Minibinder variants against a Burkholderiales peroxiredoxin

Target peroxiredoxin sequence: MVTATRLGKPYCVEIGNGRSVVRSDTHKDGQGGDAGMRPHELLESALAACVCMSIDLAARRAGVTLPACTADVAVDRLDHETGFDIALRFAAPLSHAQQTLVRDAVQASPVARTLGKPIRVRPATIVSG

Starting minibinder, 93 residues: HLSPEEQEKQALFKAIKKRLYENSQKRMVIIMGRLGIKLSKEDQAEVMRKFKAILDKKMDKFAKDKKSDEDELKNDLAKILRKLIEEENKKNN

Predicted complex (target, then binder):
């Protein structure tokens, strides 16, 4: 669970889980700034991080060595759905077996599986003080 | 001569514009891969040249618009980039 707290001025928030803290910000309607990642970038970051971790885990479990990997993730907001594009860049070419292991690891990513299900944002509960 | 506040706002919009351009270079590769489109390096440079001209104009409007939204700008730019890639591909086919 995470908690977001406003830092006073629109729209910067501080987001924590009791151990780690990050900032999020945006520019909208002539206000706001660039003091942190945008909300959609945090969503992209969750998938990018999980994909990298899932590839590393799959490689360790299989006893396979992979070249260094970078993941680029972009949200693609279409009229009928929201997609997440993933591009993986490796420092060296992959063998067929390495490519299969990587593709399977991406599919097994817990965040990718969560985003691949119907998502419902339930009504907010409002709590006084 | 710009005031300190005007200098900070100008620096903010320059940083946003630079980031939008650099991210669009990366996104072009992803869009081409997803659409099954292969462009030469020269054609990719032409797409990015056209995109930059559009980005410059949209950033000028974004900086002046009291109801601006960076998420809406990003979505609009993504649609424009896809269209430019498709148009450039049609010239070669």
């Amino acid at each position: 669970m995470v908690t977001a707290t406003r830092l006073g001025k629109p729209y910067c928030v501080e987001i924590g889980n009791g151990r780690s803290v990050v900032r999020s910000d945006t520019h909208k309607d002539g206000q706001g700034g660039d003091a942190g990642m945008r909300p959609h970038e945090l969503l992209e970051s969750a998938l990018a991080a999980c994909v990298c971790m899932s590839i590393d885990l799959a490689a360790r479990r299989a006893g396979v060595t992979l070249p260094a990997c970078t993941a680029d993730v972009a949200v693609d907001r279409l009229d009928h759905e929201t997609g997440f594009d993933i591009a993986l860049r490796f420092a060296a070419p992959l063998s067929h077996a390495q490519q299969t292991l990587v593709r399977d690891a991406v599919q097994a990513s817990p965040v990718a599986r969560t985003l691949g299900k119907p998502i419902r944002v339930r009504p907010a509960t409002i709590v006084s003080g | 001569h710009l005031s300190p506040e005007e200098q900070e706002k100008q620096a903010l919009f320059k940083a946003i514009k630079k980031r939008l351009y650099e991210n669009s270079q990366k996104r072009m590769v992803i869009i081409m891969g997803r659409l099954g489109i292969k462009l030469s390096k020269e054609d990719q440079a032409e797409v990015m040249r056209k995109f930059k001209a559009i980005l410059d104009k949209k950033m000028d409007k974004f900086a002046k618009d009291k109801k601006s939204d960076e998420d809406e700008l990003k979505n609009d730019l993504a649609k424009i980039l896809r269209k430019l890639i498709e148009e450039e591909n049609k010239k070669n086919n």

The site spans a target loop region carrying His27, Asp34 and Arg38, the adjoining helix at His40 and Glu41, and strands carrying Asp72 to Arg77, Asp85 and Ala87. The binder meets it mainly through helices 1 and 3 and the loop leading into helix 3. All structures and binding effects here are computed, and only experiments could confirm them. Each variant is made from and compared with the baseline, the best design so far, and every swap is in the binder.

1. p.Phe62Gln replaces a helix 2 ring that rests against target His27. The swap is predicted to be neutral, and the starting design remains the baseline. Gln62 makes no lasting target contact, while binder Asn75 gains a hydrogen bond to the backbone of target Arg77. Either the ring contributes little or the new bond offsets its loss.

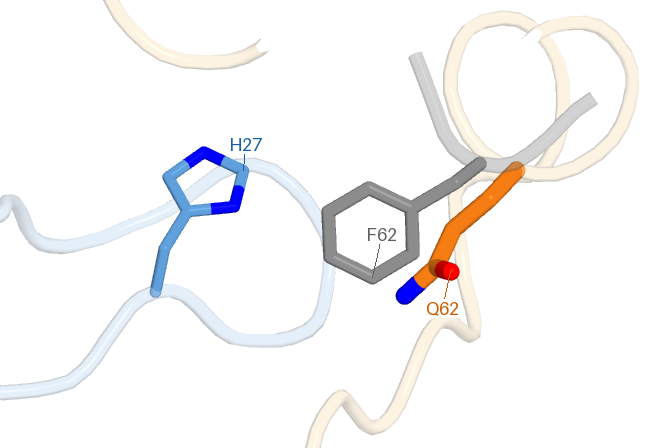
p.Phe62Gln beside target His27, with the old side chain gray, the new one orange and target residues blue. These views use one predicted model apiece and draw its polar contacts as dashes; the text goes by what most predictions agree on, which may be fewer bonds.

2. p.Ala15Arg changes a helix 1 alanine that has no persistent contact with the target. This variant is a better predicted binder and becomes the baseline. Arg15 forms a salt bridge with target Asp34, so the gain probably comes from a long, positive side chain reaching a carboxylate that alanine cannot pair with.

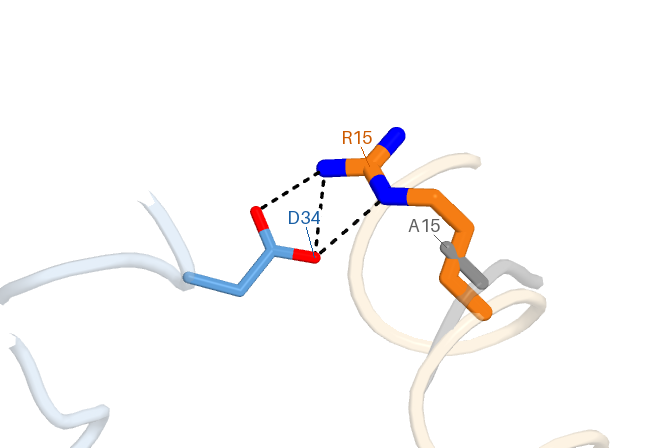
p.Ala15Arg with target Asp34.

3. p.Lys74Asp reverses the charge of a helix 3 lysine that pairs with target Glu41 but lies close to the positive target Arg38. The swap is expected to help and is carried forward. Asp74 lies against Arg38 in a salt bridge, and binder Glu70 and Asp71 add contacts with target His27, His40 and Arg77. Relief of the repulsion from Arg38 is a likely reason for the gain.

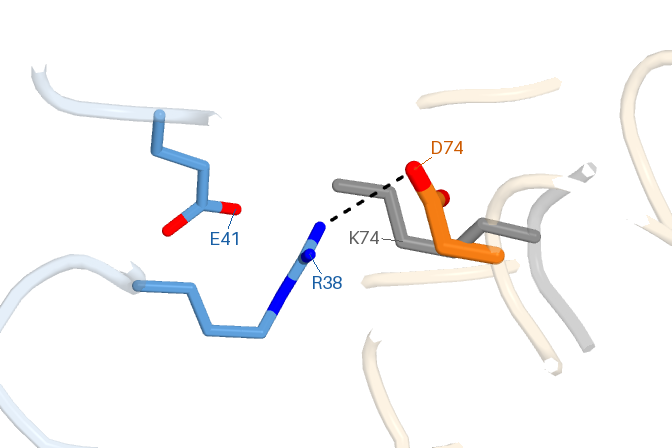
p.Lys74Asp with target Arg38 and Glu41.

4. p.Asp71Trp replaces a helix 3 aspartate that forms salt bridges with target Arg38 and Arg77 and hydrogen-bonds to target His40. The variant is a far poorer predicted binder and is dropped. Trp71 still bonds to His40 and touches Arg77, but its salt bridges are gone. Binder Asp74 also loses Arg38, and binder Asn75 loses its bond to Arg77. A bulky, uncharged ring seems ill suited to a spot between arginines.

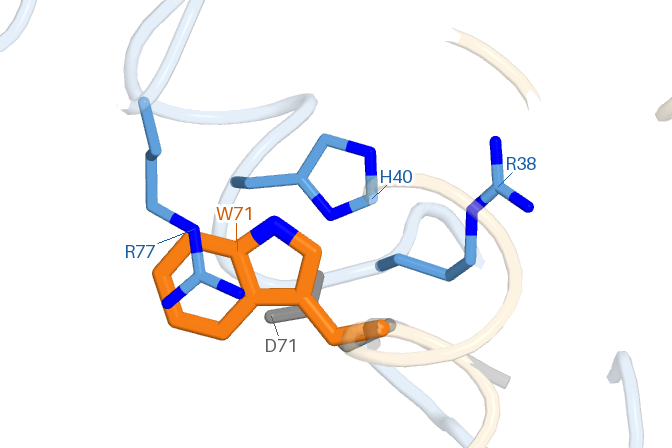
p.Asp71Trp among target Arg38, His40 and Arg77.

5. p.Phe13Tyr adds a hydroxyl to a helix 1 ring lying against target His27. Computed binding is about the same, so the baseline keeps phenylalanine. Tyr13 preserves the packing and adds a hydrogen bond to His27, which may only repay the cost of taking the hydroxyl out of water.

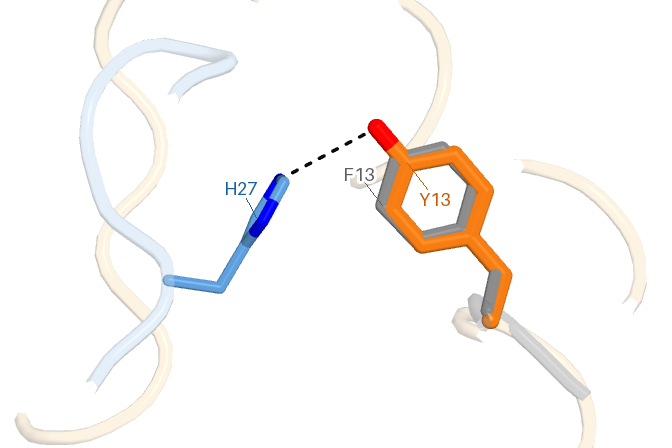
p.Phe13Tyr beside target His27.

6. p.Val29Lys alters a helix 1 valine that only grazes target Arg89. It is expected neither to help nor to hurt, and is not kept. Lys29 finds no regular partner on the target, suggesting that this position lies outside the working interface.

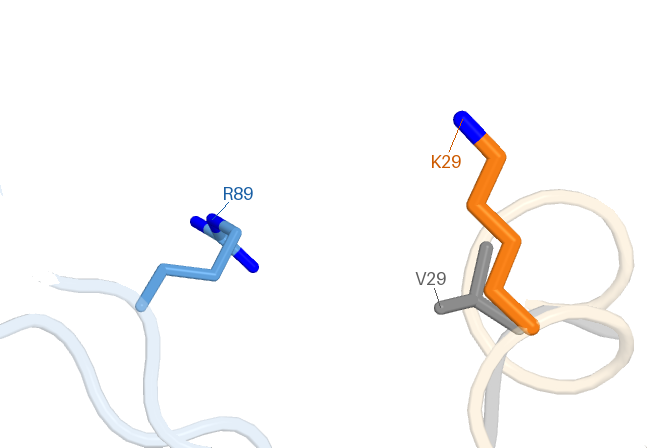
p.Val29Lys with target Arg89.

7. p.Arg82His shortens a helix 3 residue that, in the current baseline, just brushes target Leu78. The variant performs comparably in silico, and the baseline stands. His82 holds no consistent target contact, and there was apparently little to lose.

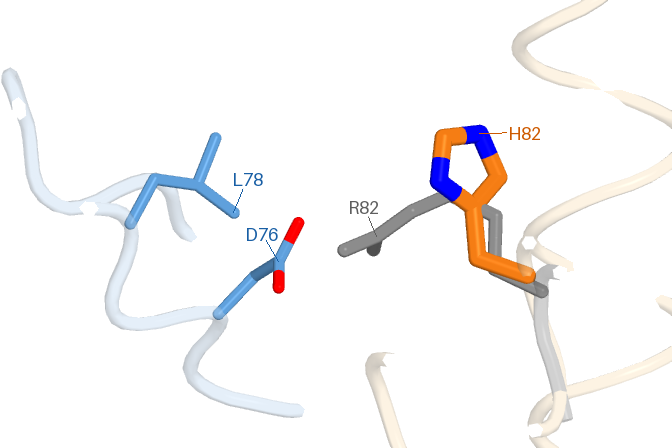
p.Arg82His with target Asp76 and Leu78.

8. p.Arg15Ala takes away the helix 1 arginine paired with target Asp34. The reversion is computed to be unfavorable, so Arg15 stays. Alanine makes only glancing contact with Asp34, which agrees with variant 2 and supports the salt bridge as the source of arginine's advantage.

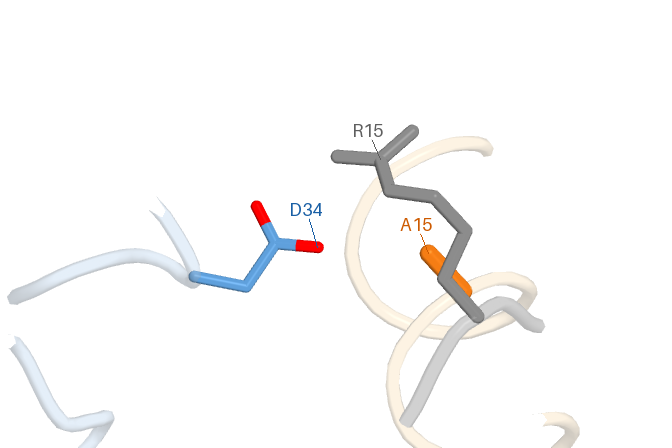
p.Arg15Ala with target Asp34.

9. p.Glu70Asn changes a helix 3 glutamate that shares a backbone hydrogen bond with target His27 and a salt bridge with target Arg38. The swap is predicted to be deleterious and is set aside. Asn70 keeps the backbone bond and still lies against both residues. The missing salt bridge is therefore the likely cost, pointing to a preference for negative charge here.

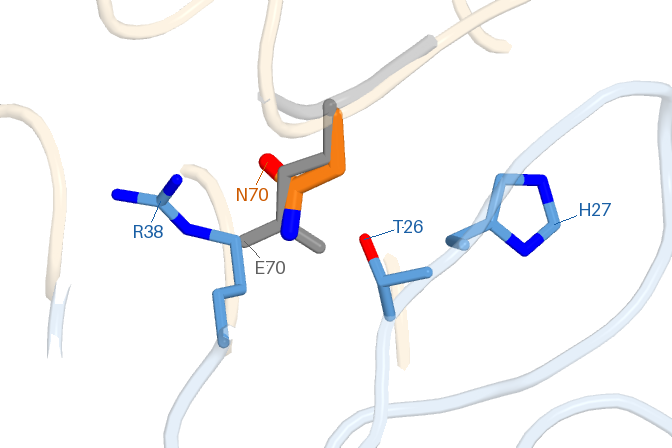
p.Glu70Asn with target Thr26, His27 and Arg38.

10. p.Arg19Glu/p.Ser68Val/p.Glu70Arg alters helix 1, the loop and helix 3. In the baseline, Arg19 pairs with target Asp34, Ser68 bonds backbone to backbone with target Asp29, and Glu70 pairs with target Arg38. The variant underperforms in silico and is dropped. Glu19 now sits near target Glu41 and Arg70 near Arg38, while Val68 hardly reaches Asp29. Binder Asp71 and Glu72 lose their salt bridges to target Arg77. Repulsion between like charges plausibly contributes, though no single swap can be blamed.

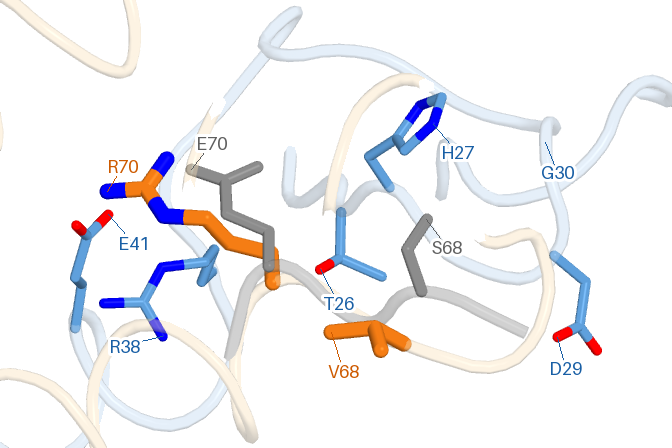
p.Ser68Val/p.Glu70Arg with target residues including His27, Asp29, Arg38 and Glu41.

11. p.Ile16His replaces a helix 1 isoleucine that only skims target His27. It is expected to hurt greatly, and Ile16 is retained. His16 is just as marginal a contact, so its own interactions do not explain the result. Nearby, binder Leu12 and Phe13 lose their packing against target Gly33 and His27, although binder Glu70 gains hydrogen bonds. The nonpolar isoleucine may help hold this part of helix 1 in place.

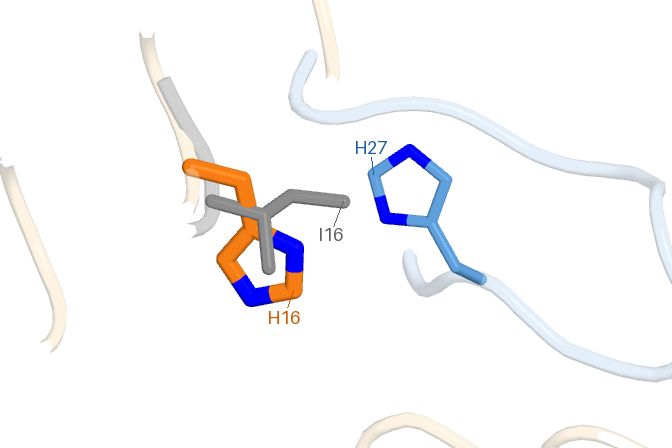
p.Ile16His beside target His27.

12. p.Lys26Arg/p.Ile30Met/p.Ser68Asn changes helix 1 and the loop. Lys26 lightly touches target Asp72 and Arg89, Ile30 rests on target Asp85 and Ala87, and Ser68 has its backbone bond to target Asp29. The combination outperforms the baseline in silico, and all three swaps are carried forward. Arg26 forms a salt bridge with Asp72, and Met30 extends the packing across target Asp72, Val73 and Ala74. Asn68 keeps the backbone bond and adds hydrogen bonds to target His27 and the main chain of target Asp29 and Gly30. Any of these could contribute, and their shares cannot be separated.

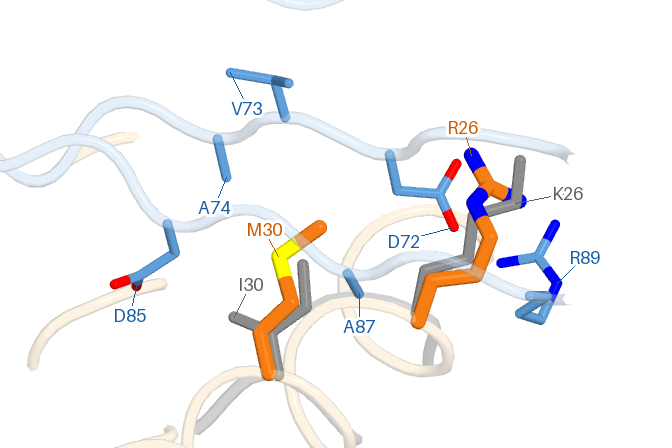
p.Lys26Arg/p.Ile30Met with target Asp72, Val73, Ala74, Asp85, Ala87 and Arg89.

13. p.Arg19Gln removes the charge from a helix 1 residue salt-bridged to target Asp34. The effect is computed to be neutral, leaving the baseline as it is. Gln19 hydrogen-bonds to target Glu41 instead. That bond may compensate, or binder Arg15 may be partner enough for Asp34.

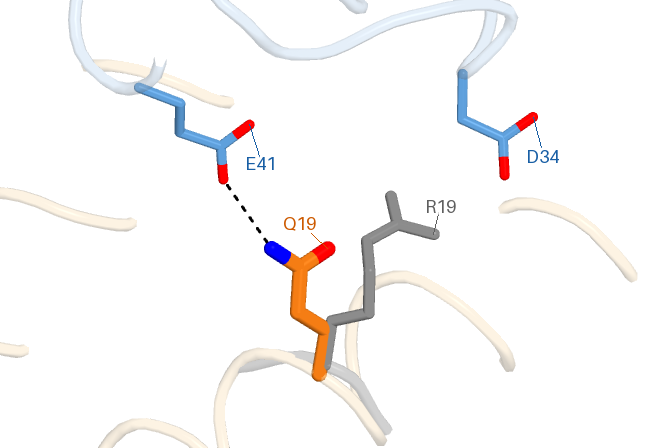
p.Arg19Gln with target Asp34 and Glu41.

14. p.Leu12Arg/p.Arg26Asn/p.Asn68Arg replaces a helix 1 leucine lying on target Gly33 and Asp34, the arginine paired with target Asp72, and the loop asparagine bonded to target His27, Asp29 and Gly30. The set is predicted to be strongly deleterious and is discarded. Arg12 and Arg68 make new hydrogen bonds to the target loop, but Asn26 merely touches Asp72. Salt bridges also vanish from binder Arg19 to target Asp34 and from binder Asp71 and Glu72 to target Arg77. The lost charge pairs may outweigh the added bonds.

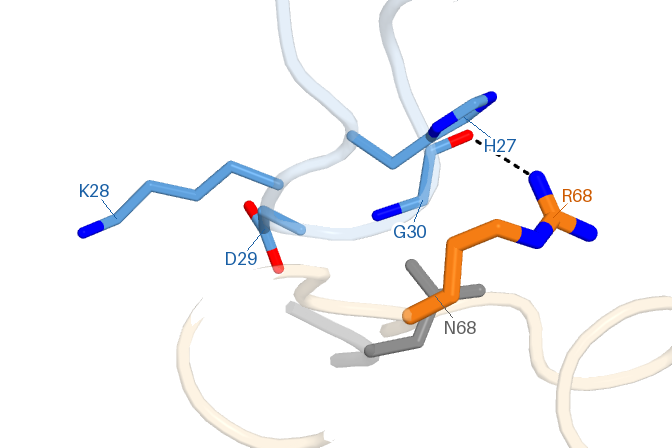
p.Asn68Arg with target His27, Lys28, Asp29 and Gly30.

15. p.Phe13Tyr is now made in the newer baseline, where Phe13 still leans on target His27. Predicted binding is essentially unchanged, and the swap is not adopted. Tyr13 again hydrogen-bonds to His27, while binder Asn68 loses its bond to that residue, so one interaction may simply replace another.

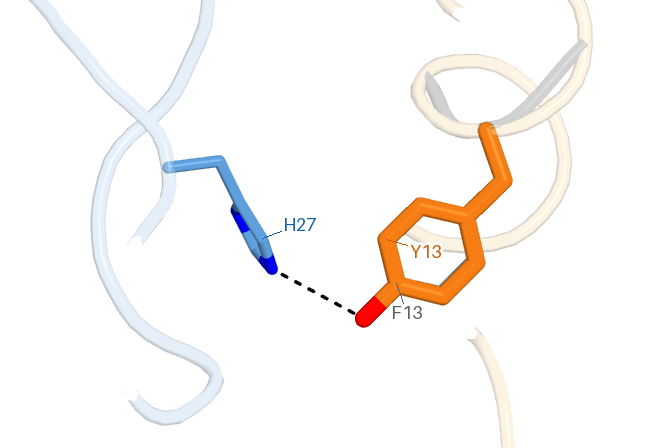
p.Phe13Tyr with target His27.

16. p.Asp74Trp puts a large ring in place of the helix 3 aspartate paired with target Arg38. The variant is a comparable predicted binder, and Asp74 stays. Trp74 lies against Arg38 without a salt bridge, and binder Leu12, Arg27 and Glu70 gain contacts. This suggests that variant 3 owes more to removing lysine than to adding an acid, although the new contacts could be compensating.

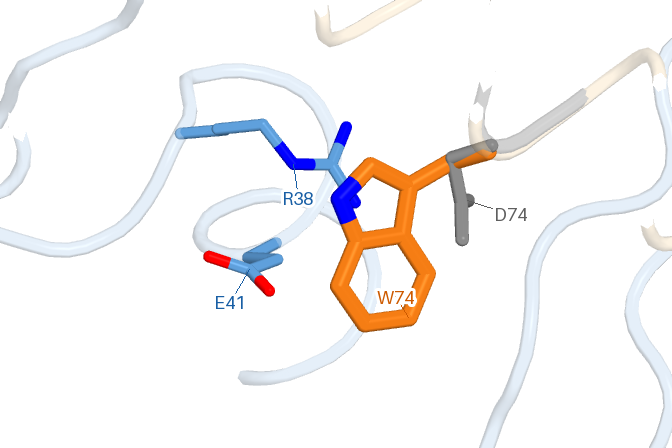
p.Asp74Trp with target Arg38 and Glu41.

17. p.Glu72Asp shortens a helix 3 acid that pairs with target Arg77. The swap is predicted to be neutral, and the baseline keeps glutamate. The aspartate makes the same salt bridge, so either length appears to serve.

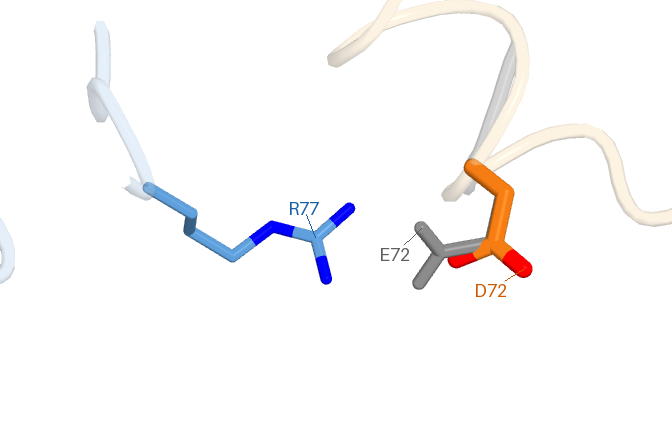
p.Glu72Asp with target Arg77.

18. p.Arg15Ser/p.Asn68Ser/p.Asn75Asp changes the arginine paired with target Asp34, the loop asparagine bonded to target His27, Asp29 and Gly30, and a helix 3 asparagine bonded to the backbone of target Arg77. The result is computed to be highly unfavorable, and the baseline holds. Ser15 offers Asp34 only a hydrogen bond, and Ser68 retains only the backbone bond to Asp29. Asp75 gains a salt bridge with Arg77 as binder Asp71 loses its own. Losing Arg15 probably contributes, given variant 8, and the acids may also compete for Arg77.

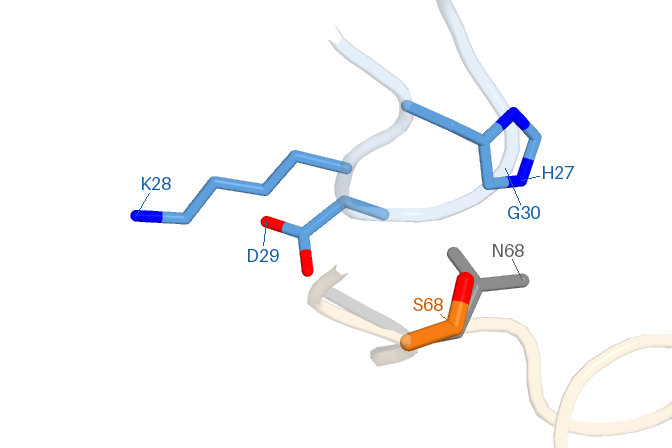
p.Asn68Ser with target His27, Lys28, Asp29 and Gly30.

The best design overall is variant 12, which differs from the start by p.Ala15Arg/p.Lys26Arg/p.Ile30Met/p.Ser68Asn/p.Lys74Asp. It is a far better predicted binder than the starting design, and its interface is modelled with confidence.

Final sequence: HLSPEEQEKQALFKRIKKRLYENSQRRMVMIMGRLGIKLSKEDQAEVMRKFKAILDKKMDKFAKDKKNDEDELDNDLAKILRKLIEEENKKNN

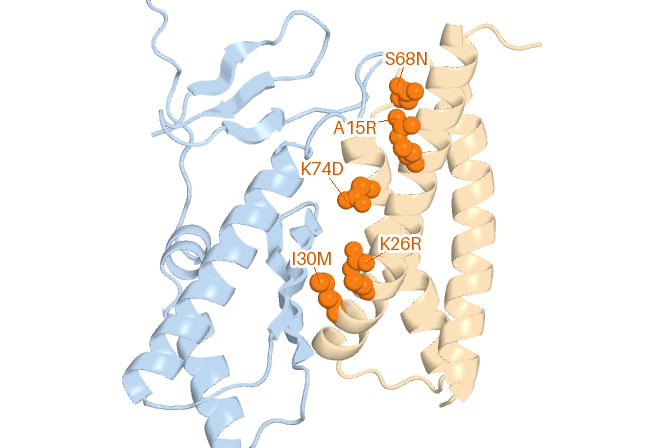
The whole final complex, with the target pale blue, the binder pale orange and side chains that differ from the start as orange spheres.

The predictions favor a binder whose charges mirror those of the site. Helix 1 supplies positive side chains to the target's acids. Arg15 against target Asp34 has the clearest support, while Arg26 and Arg34 pair with target Asp72, Asp76 and Asp85 in the model. Helix 3 supplies acids to the basic patch around target Arg38 and Arg77, above all Glu70 and the compact Asp71. Arg26, a flexible nonpolar Met30 over the target strands and a hydrogen-bonding Asn68 at the target loop are favored as a group. Ile16 is worth keeping despite its scant target contact.

The predictions disfavor lysine at binder position 74, loss of the charge at 15 or 70, a bulky ring at 71 and histidine at 16. They tolerate aspartate or tryptophan at 74, either acid at 72, either phenylalanine or tyrosine at 13, and the single swaps tried at 19, 29, 62 and 82. Extra hydrogen bonds alone do not reliably improve predicted binding, especially when existing salt bridges are lost along the way.